The starting design is a 122-residue nanobody against a phosphoesterase from Eubacteriales, and it meets the target side-on, using framework residues as well as its CDRs. The structures and the changes in binding described here are all predictions of a computational model, and none has been observed in an experiment.

Target sequence: MAKYIVFSDSHGKNDRMYDIIRKNQDQIDGLFHLGDVGDAAEDLSLMVKGPVYMVRGNCDTYSKLHTENVFRLHGHRVAMTHGHNQHVERGVDILKYWALQNEADVVLYGHTHAPFVEQSSQMTILNPGSISRPRQSGFECTYAWMEFLPNGEISIEIVKLPK

Starting nanobody: QVQLVESGGGVVQAGGSLRLSCAASGSDFRIEVMAWYRQAPGNVRRLVAAINMGTGRTNYEDSVRGRFTISRDNAENTVSLQMNSLKPEDTAIYYCNVKASRTSKDALAFSWGQGTQVTVSS

A model of the two together, with the target as the first chain:
Amino acid sequence: MAKYIVFSDSHGKNDRMYDIIRKNQDQIDGLFHLGDVGDAAEDLSLMVKGPVYMVRGNCDTYSKLHTENVFRLHGHRVAMTHGHNQHVERGVDILKYWALQNEADVVLYGHTHAPFVEQSSQMTILNPGSISRPRQSGFECTYAWMEFLPNGEISIEIVKLPK
Amino acid sequence: QVQLVESGGGVVQAGGSLRLSCAASGSDFRIEVMAWYRQAPGNVRRLVAAINMGTGRTNYEDSVRGRFTISRDNAENTVSLQMNSLKPEDTAIYYCNVKASRTSKDALAFSWGQGTQVTVSS
């Protein structure tokens, strides 16, 4: 059982993300950032006791982060991408195909600045939305909690920040 | 695997100082972050201080900022924590933590020290 905090698309506006991490330190077993992390990448590794998984976004021009990452976590196969190479602005069909090619049952992405969750018997798909630059109706900054449960299920919560 | 050796804990009166040290060793790893966490009785481990071993960038828990200083020695792969103006609430087991990567691949490695007791008497 492990609980992960999930961010994306922070674009150099890091204060609210850092405050959230500090306030929830006791609950965080690890951290994901799905790209356009900017100058926060170094700080995030210094803020949590568990693993920090990051991918390079399309705005992270000089980053040495990988564009994609696929690994096993808690009995699942997790695939991470910022999503721009899977054209996620057009929907998730190409992303799903890419995930199946990698045998992934958990897919994390960003880029669209809008939260998205889809859970089926085949896979879980999560976009936490943007912690700093939301684009969806209502324009709330968002992040997510992702918890790996003892029975193999995954619980996801999208959290909206006050305007 | 990365091995950690901690030292420097002990008993000290309030207002006193201690210096903790932690050395990391292991083949085929690049040490990226070293940190100190502490665990008071009945609580979870919480960050005290962390340092990026490459850049020297640091992060501190607010309650220790200005009193504690984390420093690195890259030649020895060692991190130290200088603890000044110690208070009874600093009493805890202090754990060294390392985040490392394998030089040949993207495998992440995490290690914890066994912990060293720091006791601050009033």

Numbering runs sequentially along each chain, with no antibody scheme. The nanobody's CDR2 and V33 in CDR1 cover a target helix carrying E42, D43, S45 and L46. Framework residues Y37 and W112 meet the target loop that follows, around K49, while framework R46 forms a salt bridge with target D26. CDR3 lies over target P51 and Y53 and reaches H66. Each mutant is made from, and compared with, the best design so far, which I call the template.

The first mutant is F110→L in CDR3, and by the model it is more likely to bind. The phenylalanine rests on target P51, whereas the leucine touches both G50 and P51. Binder K99 also gains a hydrogen bond to the backbone of target S45, although binder N52 and T55 lose their contacts with target E42. A smaller, nonaromatic side chain may settle more easily against this glycine-proline stretch. The mutant becomes the template.

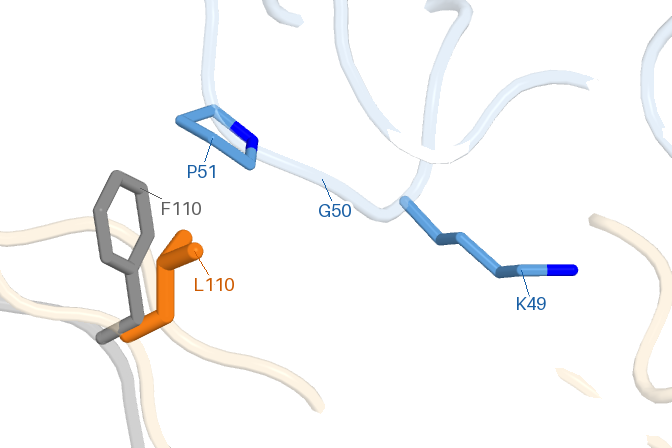
F110→L beside target K49, G50 and P51, with the old side chain in gray, the new one in orange and target residues in blue. The close-ups each come from a single predicted structure, whose polar contacts are dashed; the description keeps to bonds found in a majority of the models.

N52→S, in CDR2, gives a nanobody that the model finds more likely to bind. The asparagine only grazes target L46, but the serine sits against target E42 and hydrogen-bonds to it, and binder T55 recovers its own bond to E42. Binder R45 adds a backbone hydrogen bond to target K49, while binder N59 stops packing against target L46. Short hydroxyl side chains are good donors for a carboxylate, which plausibly explains the gain. S52 is carried forward.

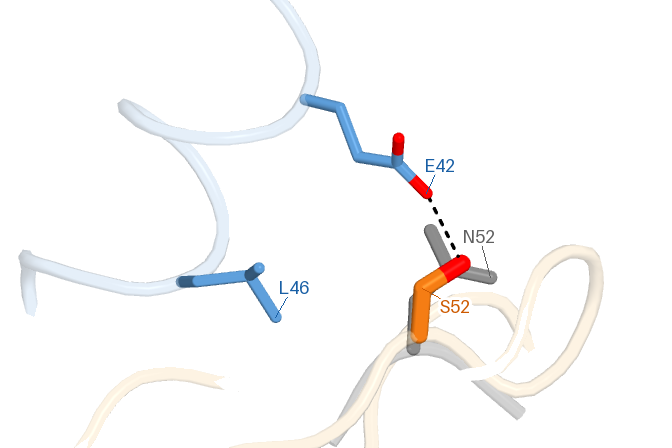
N52→S, shown with target E42 and L46.

With R57→S and T58→G together in CDR2, the mutant is far less likely to bind, by the model. In the template, R57 lies across target E42 and L46 and forms a salt bridge with D43, while T58 hardly reaches L46. The mutant cannot be placed on the target with confidence. Serine lacks arginine's reach and charge, and glycine may loosen the backbone, but the two effects can't be separated. Both edits are dropped.

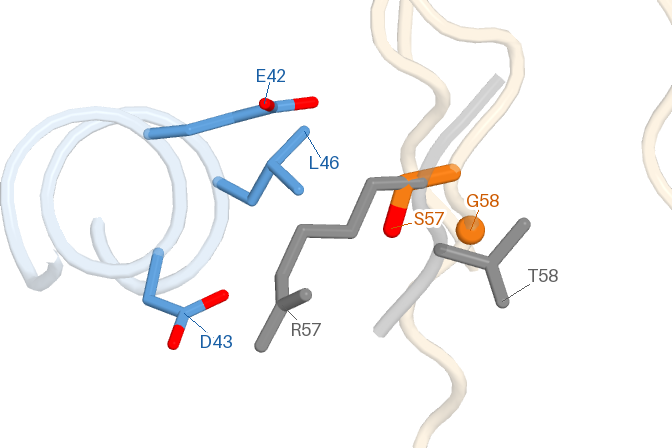
R57→S and T58→G, shown with target E42, D43 and L46.

A50→Y, at the base of CDR2, leaves the nanobody far less likely to bind in the model. The alanine's methyl group sits directly against target L46, and with tyrosine there is no reliable pose. The likely reason is that the space is too tight for a larger side chain. The template keeps A50.

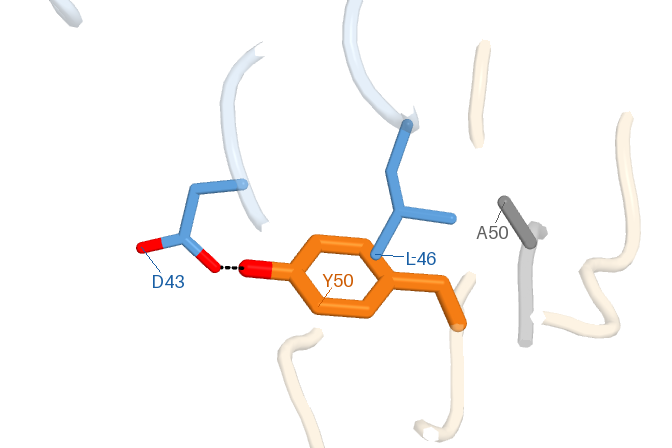
A50→Y, shown with target D43 and L46.

The R57→K mutant is about as likely to bind as the template, by the model. Lysine reproduces the arginine's contacts, lying along target E42 and L46 and pairing with D43. A long chain with a positive tip seems to be enough here. With nothing gained, R57 stays.

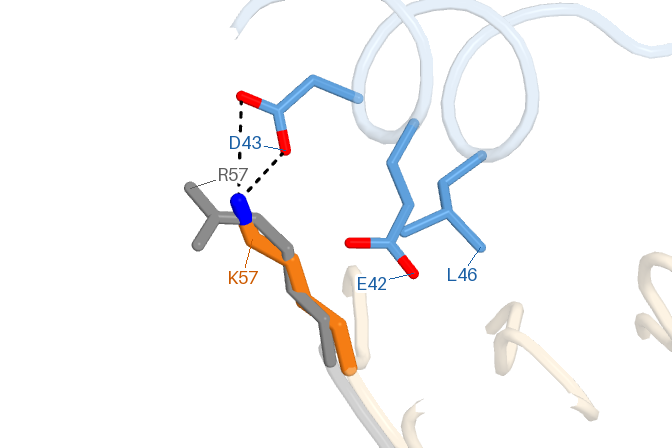
R57→K, shown with target E42, D43 and L46.

Combining N97→D and D106→K in CDR3 makes the nanobody far less likely to bind, according to the model. In the template, N97 just brushes target K49, and D106 touches and hydrogen-bonds to target H66. No dependable pose emerges for the mutant. Reversing the charge at 106 could spoil the histidine contact, and D97 could put a charge where it is poorly solvated. Either or both may be responsible, and neither is kept.

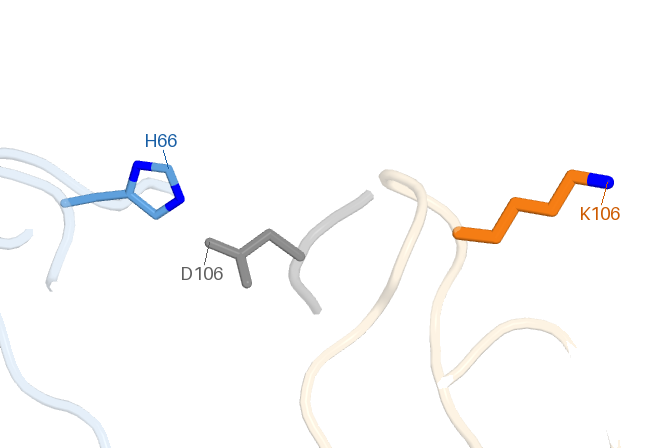
D106→K near target H66, with the mutant laid onto the template's pose.

For A50→I, the model's verdict is far less likely to bind. Alanine's contact with target L46 again gives way to a complex that can't be modelled confidently. Isoleucine is normally a good partner for leucine, so its failure alongside tyrosine suggests that size is the limit at this position. The template is unchanged.

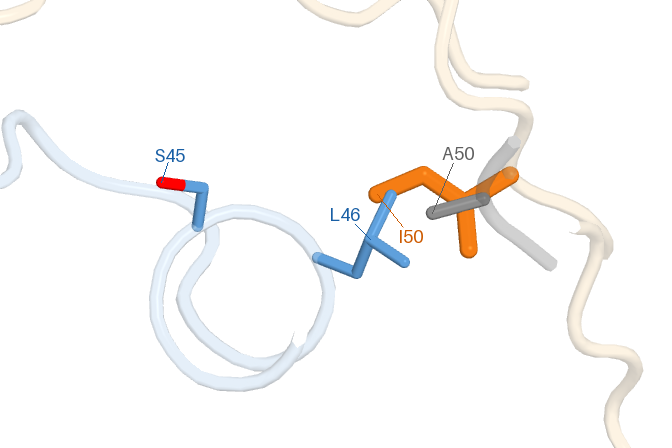
A50→I, shown with target S45 and L46.

F29→Y in CDR1 leaves the nanobody no more or less likely to bind, by the model. Neither ring makes a lasting contact with the target, so the added hydroxyl has no evident partner there. Binder D106 picks up a contact with target N69, to no apparent benefit. The edit is not kept.

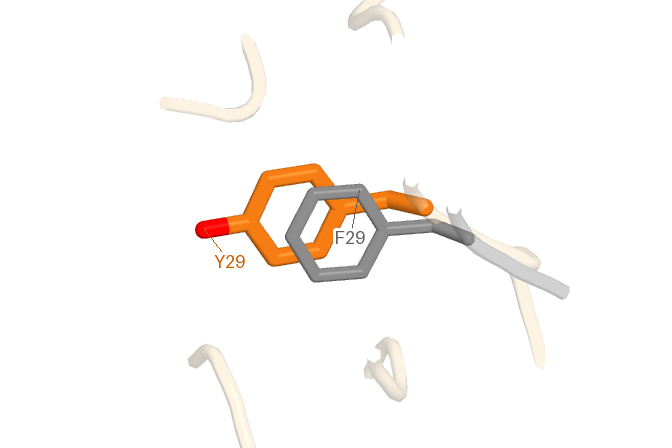
F29→Y, with no target residue close enough to be drawn.

Pairing F29→Y with L108→I in CDR3 gives a mutant the model considers about equally likely to bind. Position 29 still stays clear of the target. L108 rests on target P51, and the isoleucine touches Y53 as well. Since F29→Y is neutral alone, the swap at 108 looks neutral too, and the template keeps both original residues.

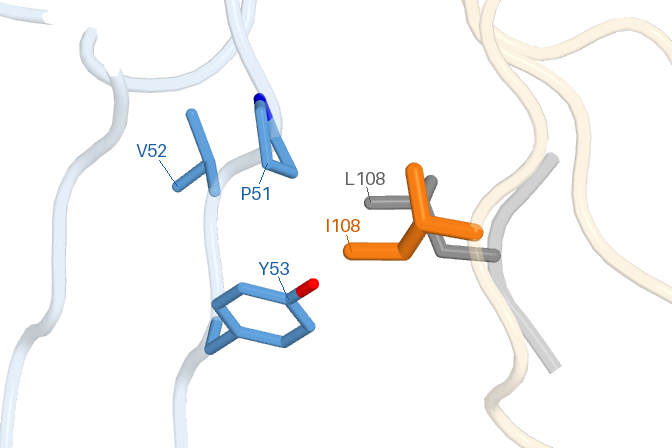
L108→I, shown with target P51, V52 and Y53.

The mutant carrying S101→T and L110→V, both in CDR3, is more likely to bind, by the model. Neither serine nor threonine at 101 has a persistent target contact. Valine at 110 keeps target P51 but gives up G50, and binder R45 loses its backbone bond to target K49. These contacts don't explain the improvement. Both new residues are beta-branched and might steady the loop, but neither is tested alone, so the credit belongs to the pair. This is the new template.

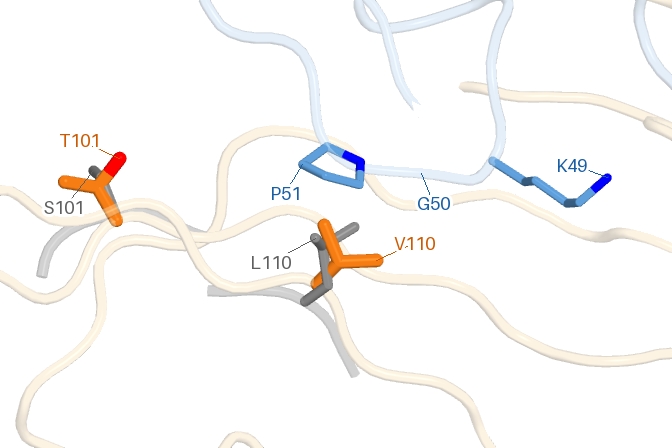
L110→V and S101→T, shown with target K49, G50 and P51.

S52→D makes the nanobody less likely to bind in the model. The serine's hydrogen bond to target E42 disappears, and the aspartate only skims L46. Binder T55 also lets go of E42, and binder R46 loses its salt bridge with target D26, though binder R57 gains one with E42. The natural reading is that a carboxylate can't replace a donor and is repelled by the nearby glutamate. S52 stays.

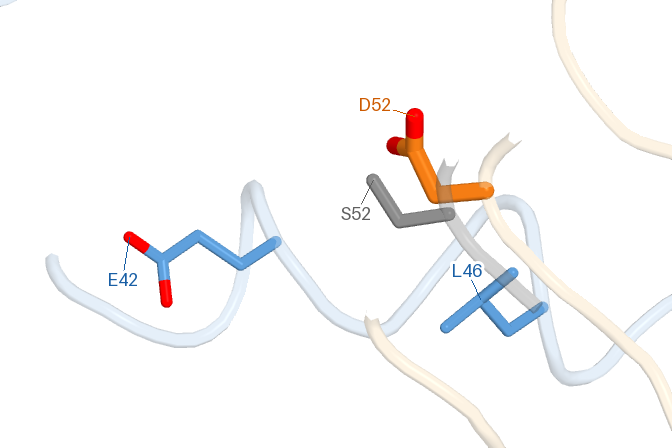
S52→D, shown with target E42 and L46.

With V110→Y, the model finds the nanobody far less likely to bind. Tyrosine touches target P51 just as valine does, but binder L108 loses its contact with that proline. The large ring may crowd its neighbor, which would fit the earlier gain on replacing phenylalanine, although one lost contact hardly accounts for so large a drop. The template retains V110.

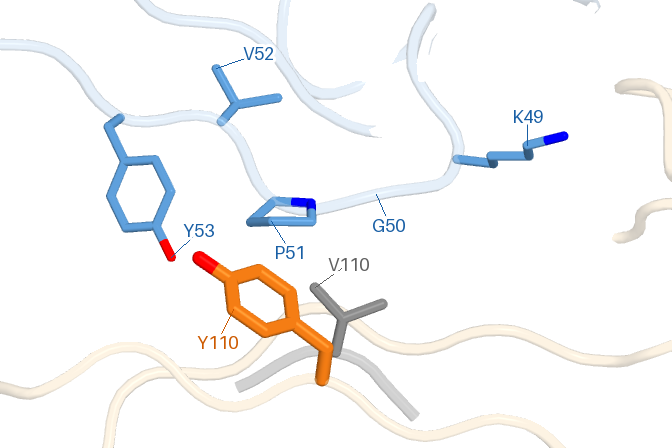
V110→Y, shown with target K49, G50, P51, V52 and Y53.

I51→L in CDR2 is, by the model, about as likely to bind as the template. Both side chains make only glancing contact with target L46. This position usually points into a nanobody's core, where one aliphatic residue can often stand in for another. I51 is kept.

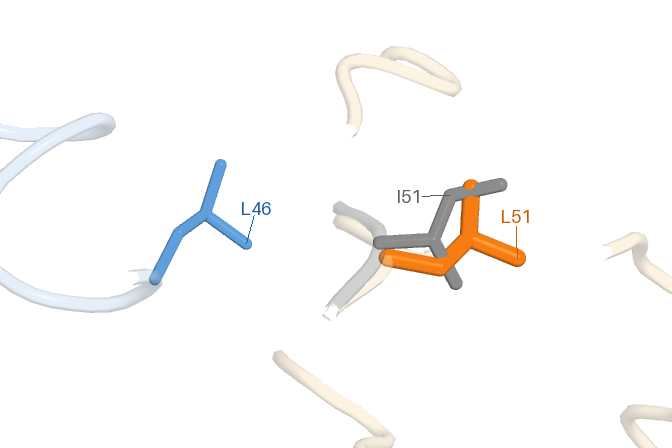
I51→L, shown with target L46.

The L108→M mutant likewise comes out of the model about equally likely to bind. In the current template, the leucine spans target P51, V52 and Y53, and methionine keeps the first two. Binder V33 gains a contact with target S45, and binder V110 with target G50. Together with the isoleucine result, this suggests a patch that accepts medium hydrophobic side chains of various shapes. L108 stays.

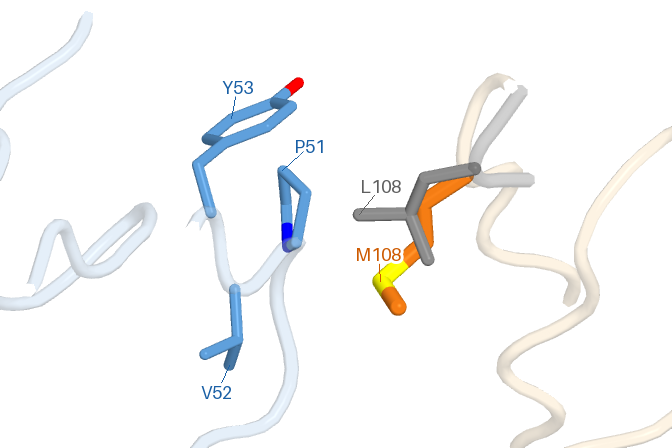
L108→M, shown with target P51, V52 and Y53.

V33→L in CDR1 is less likely to bind, the model says. Valine touches target L46, and leucine reaches S45 too, but binder Y37 loses its hydrogen bond to the backbone of target V48. The longer side chain may prop the surfaces apart, so that extra packing comes at the cost of a polar contact. The edit is discarded.

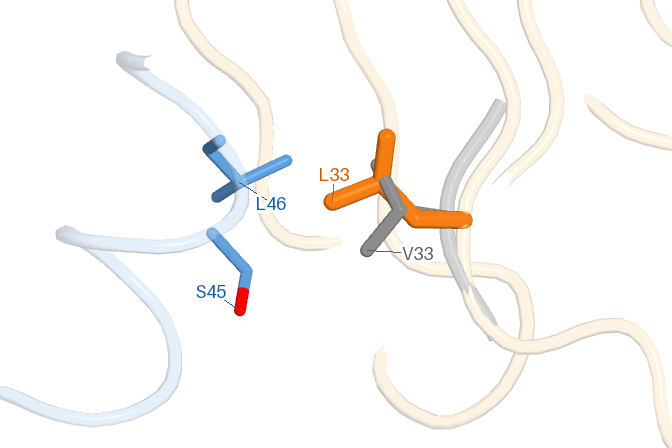
V33→L, shown with target S45 and L46.

R57→Y yields a mutant that is less likely to bind, by the model. Tyrosine lies against target E42, D43 and L46, but offers D43 a neutral hydrogen bond in place of arginine's salt bridge. New contacts from binder N59 to target L46 and binder V110 to target G50 don't compensate. Since lysine is tolerated, the positive charge is probably what is missed. The template keeps R57.

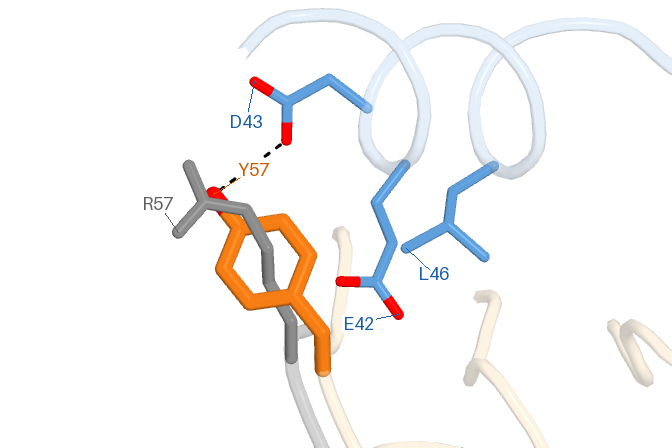
R57→Y, shown with target E42, D43 and L46.

The best design overall differs from the start by N52→S, S101→T and F110→V. By the model it is far more likely to bind than the starting nanobody, and its interface is predicted with confidence.

Final nanobody: QVQLVESGGGVVQAGGSLRLSCAASGSDFRIEVMAWYRQAPGNVRRLVAAISMGTGRTNYEDSVRGRFTISRDNAENTVSLQMNSLKPEDTAIYYCNVKATRTSKDALAVSWGQGTQVTVSS

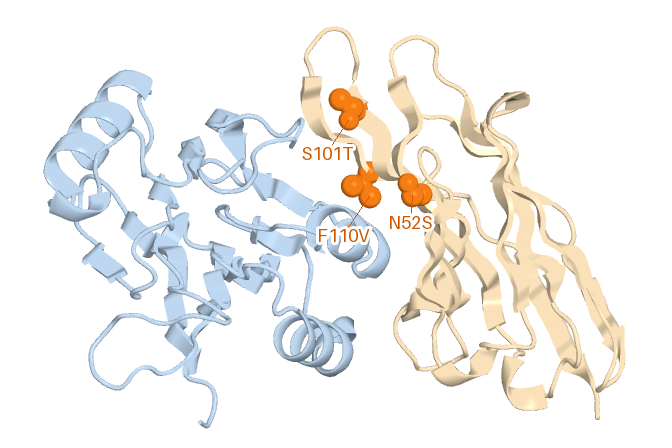
The whole final complex, with the target in pale blue, the nanobody in pale orange and the side chains that differ from the start as orange spheres.

Against the target's acidic helix, the predictions favor small hydroxyl donors for E42, supplied by binder S52 and T55, and a long positive side chain for D43, either arginine or lysine at binder position 57. Around target L46 they favor small hydrophobic residues, binder A50 and V33. Over target P51 and the adjoining strand, they favor a compact aliphatic residue at binder position 110 and a medium hydrophobic one at 108.

The rest of the modelled interface is largely polar. Binder Y37, N97 and K99 hydrogen-bond to the target backbone at S45, V48 and K49, binder W112 lies against target K49, binder R46 pairs with target D26, and binder D106 bonds to target H66. These positions are untested individually, so preserving them is the cautious choice. The predictions argue against extra bulk at binder positions 33 and 50, an aromatic ring at 110, a negative charge at 52 and loss of the positive charge at 57.